# Tuning a minibinder against a helix-turn-helix protein

The target is a helix-turn-helix protein from Gammaproteobacteria, possibly one domain of a longer chain. The site considered here spans helices, loops and a short strand, and includes both acidic and hydrophobic residues.

Target sequence: MNNRVQFIEADGRRAFAVVPIDLWDQLSALAEELDDAALYRDAKAADDGVRIPGAVAFAIAAGTHPVKAWREYRGLTQDALIERVGISKPFLSQIETGKRRFGAATLRALADALGVTADDLL

Starting minibinder, 65 residues: LKEFLKELREVRSKVDYSRNGPLYLKYLKRQFEKVKRKMREAGVEPDEEMREIIEEFDPLFAGVQ

Predicted starting complex, target first:
Amino acid sequence: MNNRVQFIEADGRRAFAVVPIDLWDQLSALAEELDDAALYRDAKAADDGVRIPGAVAFAIAAGTHPVKAWREYRGLTQDALIERVGISKPFLSQIETGKRRFGAATLRALADALGVTADDLL
Amino acid sequence: LKEFLKELREVRSKVDYSRNGPLYLKYLKRQFEKVKRKMREAGVEPDEEMREIIEEFDPLFAGVQ
Repeated sequence: MNNRVQFIEADGRRAFAVVPIDLWDQLSALAEELDDAALYRDAKAADDGVRIPGAVAFAIAAGTHPVKAWREYRGLTQDALIERVGISKPFLSQIETGKRRFGAATLRALADALGVTADDLL
Repeated sequence: LKEFLKELREVRSKVDYSRNGPLYLKYLKRQFEKVKRKMREAGVEPDEEMREIIEEFDPLFAGVQ
């Protein structure tokens, strides 16, 4: 680093630094890289070993209900899914929009029809 | 920069995403936005392949929190 930094004191202590804009840009870029590295480490530490398709992961990360994300990944319409599961179309629609909770039996039937585990749908 | 964009397409096709890893997608979004910013700042125009990847991932990352 160079000696182009000036300081502003408060209460007899250095409180603020005045830096050239090129130095500020350089330090800000380095801070960004450190934040990115921390985020990467945190993401890898949060990995529970369960794997899903990228298309499903992106949809869920964007707020799509897991049932809808998996149904669309499998290429199924709501009509096709309700026929396999034996639920009404309004009921499935309410599940997929987050307006309706569903019980263990429906969860199991959906998971079986979509070829996933119950945990993938929660 | 170009290598990262190509890697995104491979990452999307994998069945290897953690179900409980939203931080990884957040990390990827930040890298994606950084690459686009660096291209704009350098005045570099994306080639056809890079433009296709950017157009593919812009809507995907738009919702990622």

All structures and outcomes here are computed, and none has been measured. Mutations are always in the binder, and each trial is compared with the best design so far, initially the starting sequence.

## Trial 1

Problem: Is the serine 18 to alanine variant expected to keep, gain or lose binding?

Solution: It is likely to gain, and is carried forward. The starting design has no reliable pose, whereas this one settles with Ala18, on the binder's strand, grazing the target's Arg51 and Ile52. A small nonpolar group may suit this spot better than a hydroxyl, though such light contact explains little.

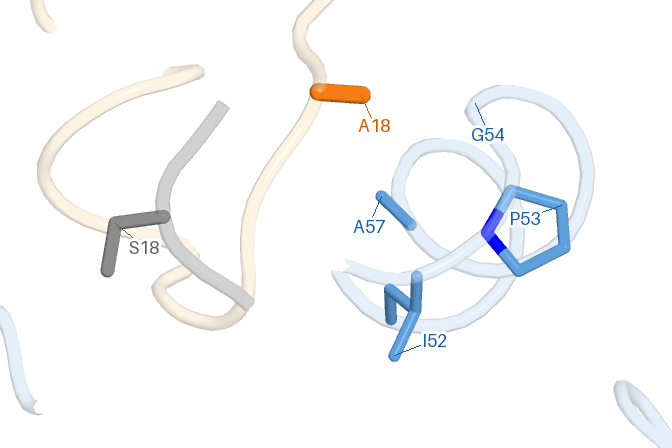
Serine 18 to alanine, superimposed near the target's Ile52, Pro53, Gly54 and Ala57, with the old side chain gray, the new one orange and target residues blue. These views use one predicted model apiece and draw its polar contacts as dashes; the text follows the consensus of the predictions, so the two can differ.

## Trial 2

Problem: Is the tyrosine 17 to phenylalanine variant predicted to be better, worse or tied?

Solution: Worse. Tyr17, on the binder's strand, only brushes the target's Arg51, yet without its hydroxyl the design has no dependable pose. That faint contact does not account for the loss.

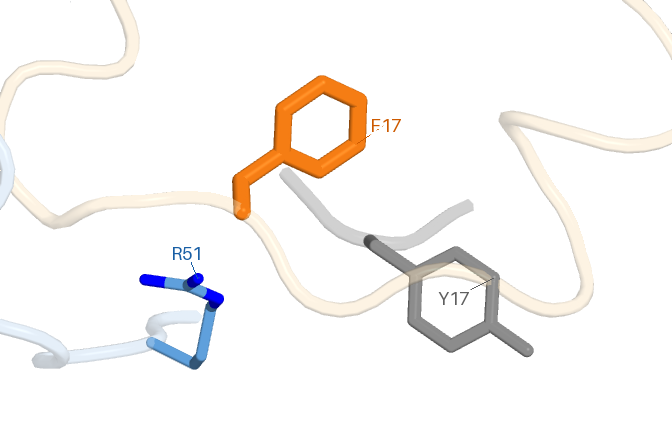
Tyrosine 17 to phenylalanine, superimposed near the target's Arg51.

## Trial 3

Problem: Is proline 22 to glutamate worth making for tighter binding?

Solution: Yes, by prediction, and it is kept. In the binder's second helix, Pro22 rests on the target's Ala61, while Glu22 reaches Ile60 as well. No salt bridge appears, so the benefit may come from added reach or from relaxing proline's constraint on the backbone.

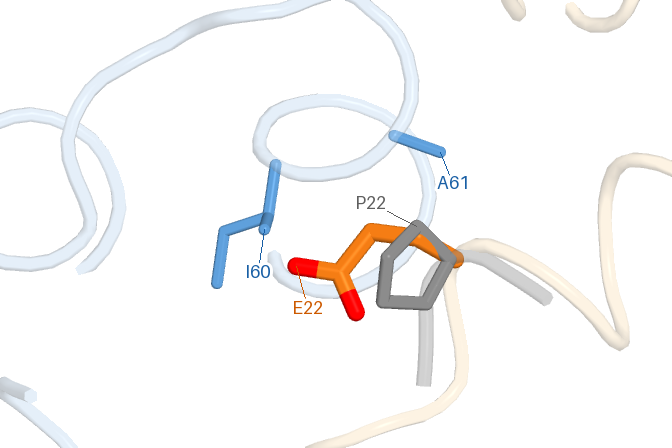
Proline 22 to glutamate beside the target's Ile60 and Ala61.

## Trial 4

Problem: Does glycine 21 to proline improve the modelled interface?

Solution: No, predicted binding is about the same, and glycine stays. This loop position gains packing against the target's Ala57 and Ile60, where it had no steady contact. However, the binder's Asn20 loses its hydrogen bond to the target's Asp48, and the effects may cancel.

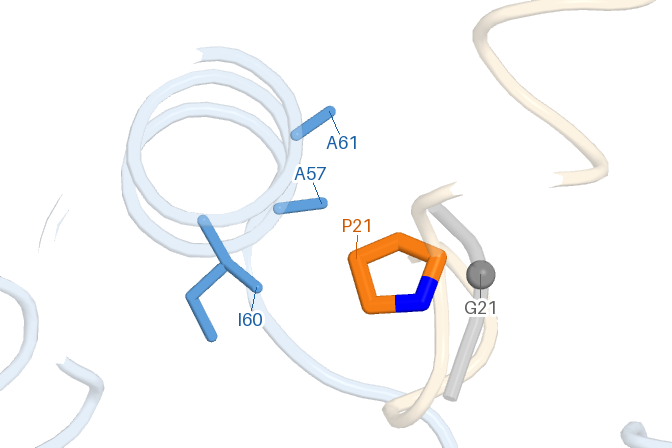
Glycine 21 to proline near the target's Ala57, Ile60 and Ala61.

## Trial 5

Problem: Is the arginine 19 to histidine variant expected to bind more tightly or more loosely?

Solution: More loosely. From a binder loop, Arg19 forms salt bridges with the target's Asp48, Asp119 and Asp120, hydrogen-bonds to Thr117 and packs on Val50 and Ile52. Histidine retains the Val50 contacts, including a backbone hydrogen bond, but offers the acidic cluster only a hydrogen bond to Asp48. The binder's Asn20, Glu22 and Val64 also lose contacts. Histidine is probably too short and too weakly charged here.

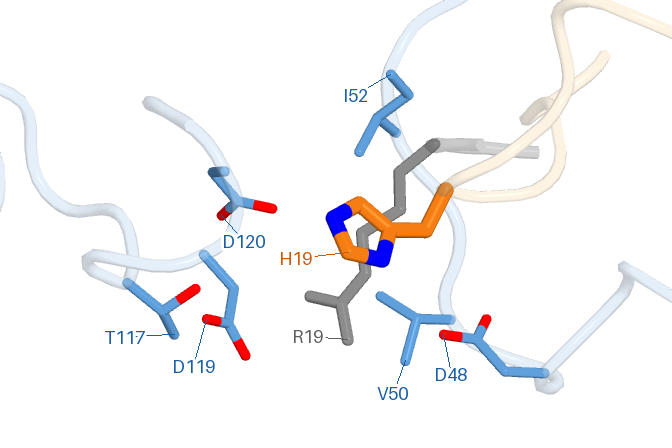
Arginine 19 to histidine among the target's Asp48, Val50, Asp119 and Asp120.

## Trial 6

Problem: What is the likely impact on binding of leucine 23 to methionine with valine 64 to glycine?

Solution: Strongly negative in the prediction, with no convincing pose left. In the binder's second helix, Leu23 had packed on the target's Leu39, Asp42 and Ala43, while Val64, in the tail, covered Phe58 and Ala61. Glycine removes a hydrophobic side chain and methionine alters another's shape, so either could be responsible.

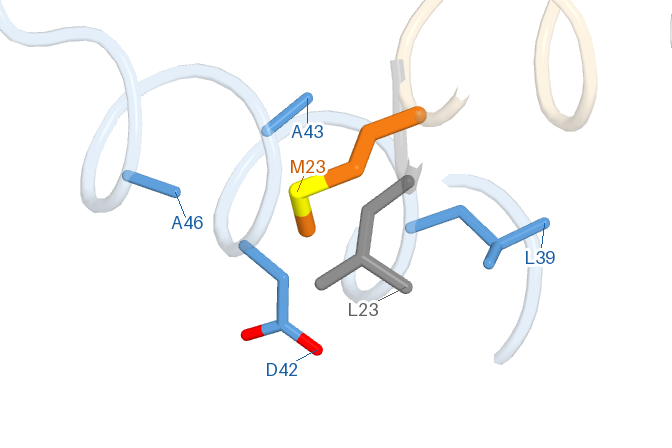
Leucine 23 to methionine near the target's Leu39, Asp42, Ala43 and Ala46.

## Trial 7

Problem: On the current design, should tyrosine 17 to phenylalanine keep, gain or lose binding?

Solution: It is predicted to lose. Tyr17 now makes a backbone hydrogen bond with the target's Ile52 and lies against Gly54, Ala57 and Phe58. Phenylalanine keeps that bond but trades Phe58 for packing on Ile52. The binder's Lys14 gains a backbone bond to the target's Gly54, while its tail loses contacts with Phe58, Ala61 and Ala62. The ring may sit differently without its hydroxyl.

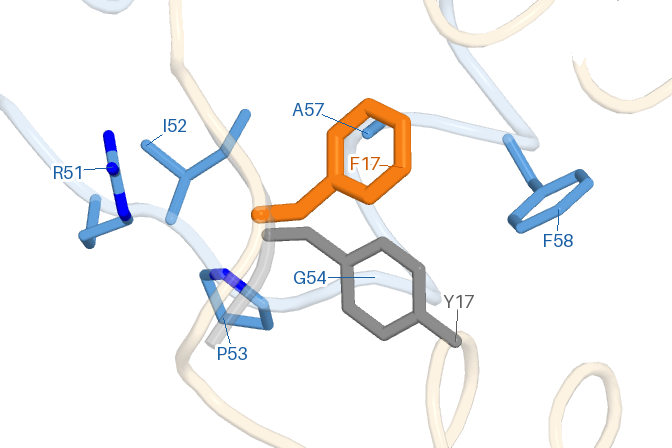
Tyrosine 17 to phenylalanine beside the target's Ile52, Gly54, Ala57 and Phe58.

## Trial 8

Problem: Does tyrosine 17 to phenylalanine with leucine 60 to lysine come out better, worse or tied?

Solution: Tied in the prediction, and neither is adopted. Phe17 reproduces the tyrosine's contacts, and Lys60, in the third helix, packs on the target's Phe58 as leucine did. The binder's Val15 gains a backbone bond to the target's Gly54, while contacts with Ala43 and Ala62 disappear. Why the pair fares better than phenylalanine alone is unclear.

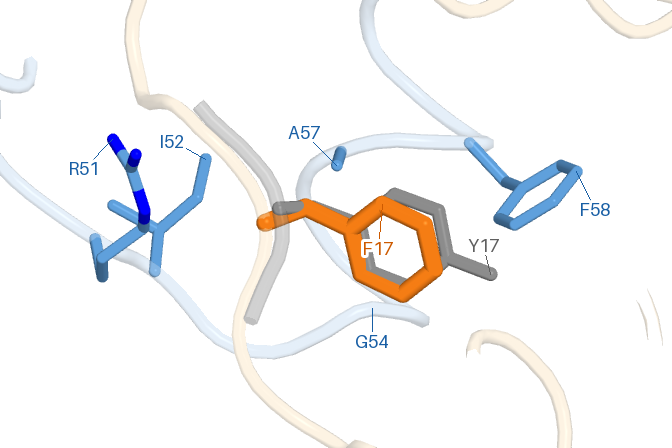
Tyrosine 17 to phenylalanine near the target's Arg51, Ile52, Ala57 and Phe58.

## Trial 9

Problem: Is arginine 12 to valine with alanine 18 to proline worth synthesizing?

Solution: Yes, binding is predicted to improve, and both are carried forward. Position 12, in the first helix, makes no steady target contact either way. Pro18 packs on the target's Asp47 and Arg51, which alanine only skimmed. The binder's Val15 and Asn20 gain hydrogen bonds to the target's backbone at Gly54 and Ala46, respectively, although its Tyr24 and Phe57 lose packing. Proline may steady the strand, but the mutations cannot be credited separately.

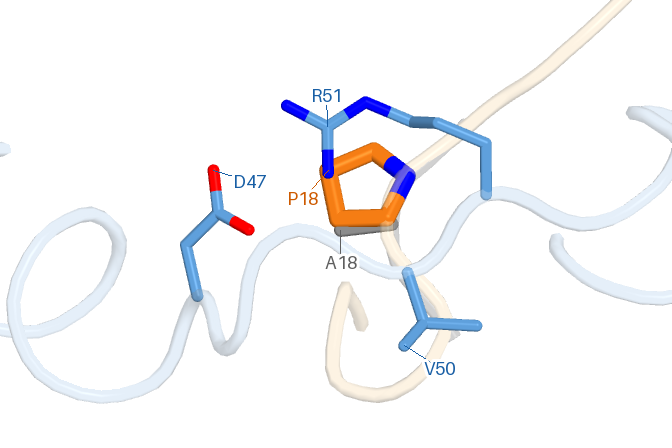
Alanine 18 to proline beside the target's Asp47, Val50 and Arg51.

## Trial 10

Problem: Does aspartate 16 to glutamate improve complementarity?

Solution: No, computed binding is essentially unchanged, so aspartate stays. Both acids pack from the binder's strand against the target's Arg51 without forming a salt bridge. The extra length seems to add nothing.

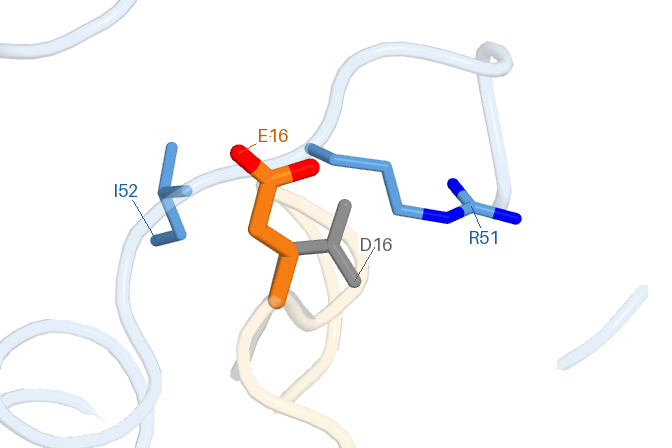
Aspartate 16 to glutamate near the target's Arg51 and Ile52.

## Trial 11

Problem: Does leucine 23 to valine make a tighter or a looser binder?

Solution: Looser, according to the prediction. Valine touches the same target residues, Leu39, Asp42 and Ala43, and the binder's Tyr24 regains packing on Ala43. The contacts therefore do not explain the decline. Valine is shorter and less suited to helices, which may matter.

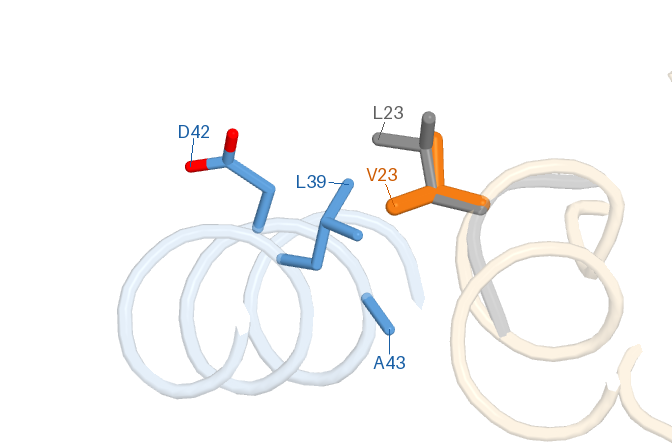
Leucine 23 to valine against the target's Leu39, Asp42 and Ala43.

## Trial 12

Problem: With Val12 and Pro18 in place, how does tyrosine 17 to phenylalanine affect binding?

Solution: Negatively, most likely. The ring again exchanges the target's Phe58 for Ile52. The binder's Val12 and Phe57 pick up Phe58, but its Val15 gives up the backbone bond to the target's Gly54 and packs on Pro53 instead. The new packing apparently does not make up for these losses.

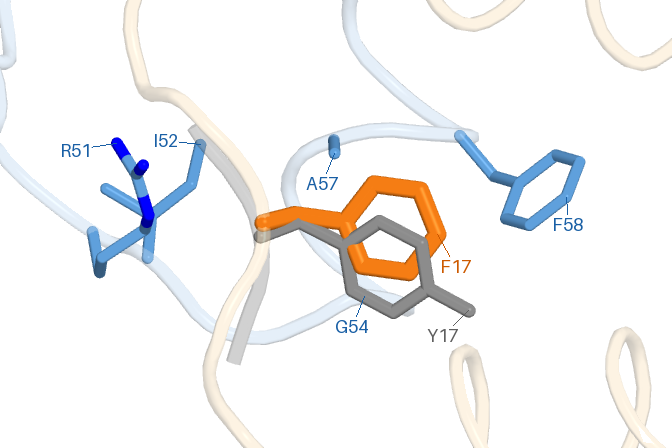
Tyrosine 17 to phenylalanine among the target's Ile52, Gly54, Ala57 and Phe58.

## Trial 13

Problem: Is glutamate 22 to alanine with valine 64 to isoleucine expected to keep, gain or lose binding?

Solution: Likely to keep it, and the best design so far stands. Ala22 touches the target's Ala61 but no longer Ile60, while Ile64 covers Phe58 and Ala61 as valine did. Unless the effects offset each other, glutamate's charge and reach are dispensable, and its earlier benefit may have come from replacing proline.

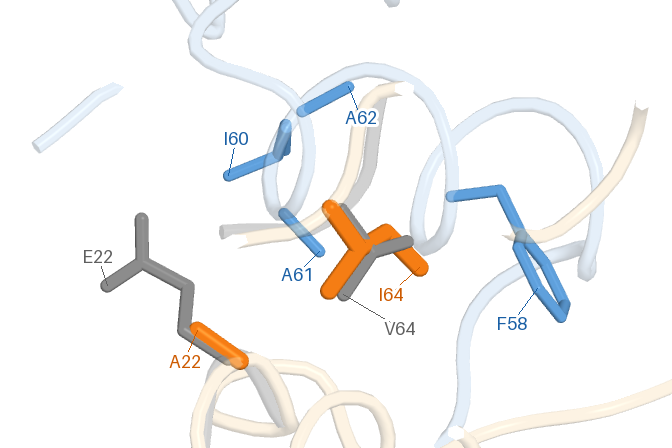
Glutamate 22 to alanine and valine 64 to isoleucine near the target's Phe58, Ile60, Ala61 and Ala62.

## Trial 14

Problem: Is valine 15 to glycine with tyrosine 17 to phenylalanine better, worse or tied?

Solution: A predicted tie, so neither is kept. In the loop before the binder's strand, Gly15 lacks valine's backbone bond to the target's Gly54 and only grazes that stretch. Phe17 retains all the tyrosine's contacts, including Phe58, as in trial 8. A looser loop may let the ring keep its place.

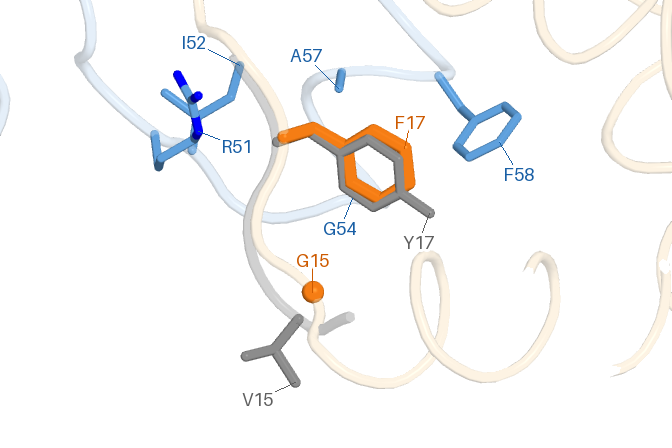
Valine 15 to glycine and tyrosine 17 to phenylalanine near the target's Ile52, Gly54, Ala57 and Phe58.

## Trial 15

Problem: Is leucine 60 to lysine alone worth making?

Solution: Probably not, since modelled binding looks unchanged, and leucine stays. Both residues pack on the target's Phe58. Lysine's hydrocarbon stem can plausibly stand in for leucine while its charge faces water.

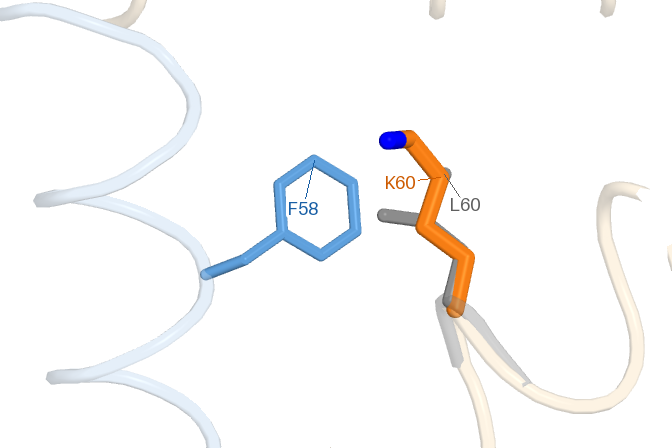
Leucine 60 to lysine beside the target's Phe58.

## Trial 16

Problem: Does proline 18 to isoleucine improve the fit?

Solution: No, predicted binding worsens. Isoleucine keeps the target's Asp47 but loses Arg51, although the binder's Tyr24 gains packing on Ala43. Taken with the serine and alanine results, this suggests that the position prefers a compact nonpolar residue.

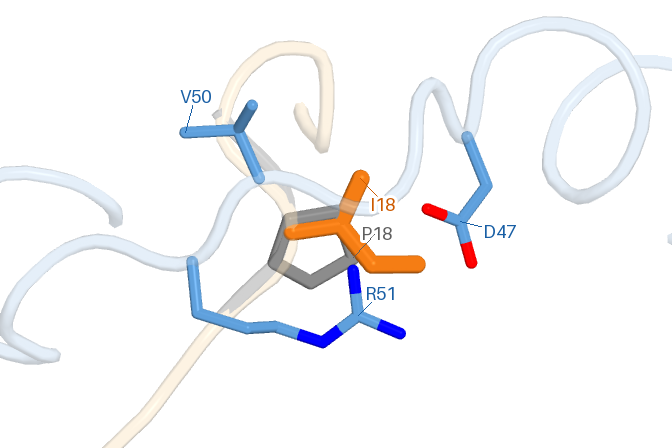
Proline 18 to isoleucine near the target's Asp47, Val50 and Arg51.

## Trial 17

Problem: Is glutamine 31 to alanine with leucine 60 to glutamate tighter or looser?

Solution: Far looser by prediction, and no reliable pose remains. Gln31, in the second helix, had donated a hydrogen bond to the target's Asp36, which alanine's side chain cannot do. Glutamate puts a negative charge where leucine met Phe58, on a target already rich in acids. Either mutation, or both, may be to blame.

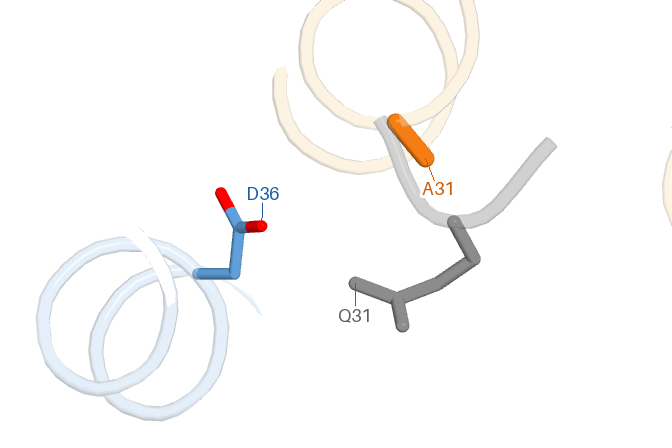
Glutamine 31 to alanine near the target's Asp36.

## Trial 18

Problem: How would you describe the impact of tyrosine 24 to isoleucine with glutamine 65 to lysine?

Solution: Negative, most likely. In the second helix, Ile24 packs on the target's Tyr40 and Ala43, where tyrosine scarcely reached Ala43. At the binder's end, Lys65 forms a backbone bond with the target's Ala61, replacing light touches on Ala61, Ala62 and Gly63. These firmer contacts leave the loss unexplained.

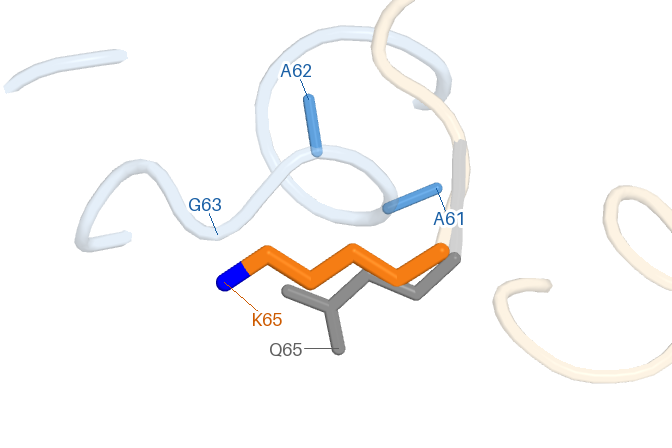
Glutamine 65 to lysine near the target's Ala61, Ala62 and Gly63.

## Trial 19

Problem: Should arginine 30 to tyrosine keep, gain or lose binding?

Solution: It is predicted to lose a great deal. Arg30, in the second helix, forms a salt bridge with the target's Asp36 and packs on Leu39. Tyrosine touches both but cannot pair charges, which suggests that this acidic helix needs a positive partner.

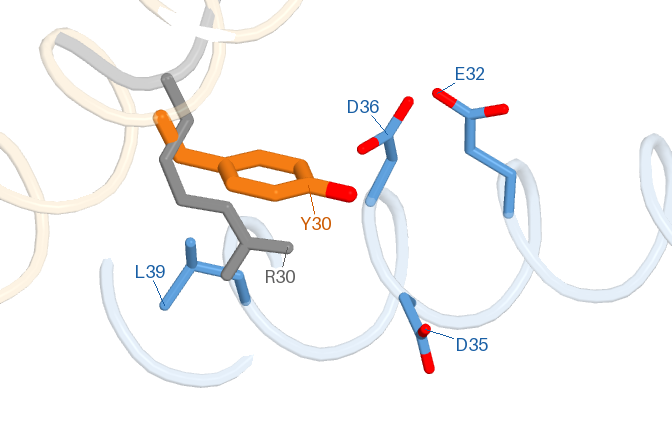
Arginine 30 to tyrosine beside the target's Glu32, Asp35, Asp36 and Leu39.

## The resulting design

The best design overall comes from trial 9. It carries arginine 12 to valine, serine 18 to proline (by way of alanine) and proline 22 to glutamate. It is predicted to bind far better than the start, with a confidently modelled interface.

Final sequence: LKEFLKELREVVSKVDYPRNGELYLKYLKRQFEKVKRKMREAGVEPDEEMREIIEEFDPLFAGVQ

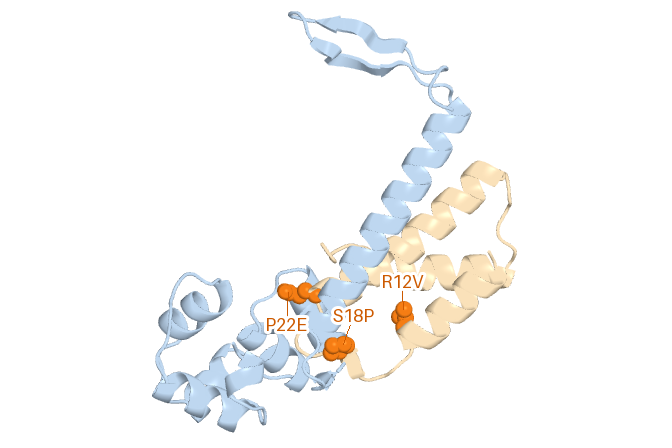
The whole final complex, with the target pale blue, the binder pale orange and side chains that differ from the start as orange spheres.

## What this target wants from a binder

The predictions favor positive charge facing two acidic areas. The binder's Arg19 pairs with the target's Asp48 and Asp120, with Asn20 also bonding to Asp48. The binder's Arg30, Lys34 and Gln31 engage the target's Asp36, and its Arg37 pairs with Glu32.

They also favor backbone pairing, from binder residues 15, 17 and 19 to the target's Gly54, Ile52 and Val50. Tyrosine is the safer ring at binder position 17, and a compact nonpolar residue suits 18, with proline in the best design.

Hydrophobic packing completes the modelled interface. The binder's Leu23 and Tyr27 cover the target's Leu39, while its Tyr17, Leu25, Leu60, Phe61 and Val64 surround Phe58. Glutamate at binder position 16 and lysine at 60 are tolerated.

The predictions argue against replacing the arginine at 19 or 30, and against serine or isoleucine at 18, proline at 22, valine at 23 and phenylalanine alone at 17. The pairs Met23 with Gly64, Ala31 with Glu60, and Ile24 with Lys65 are also disfavored, though no single member can be blamed.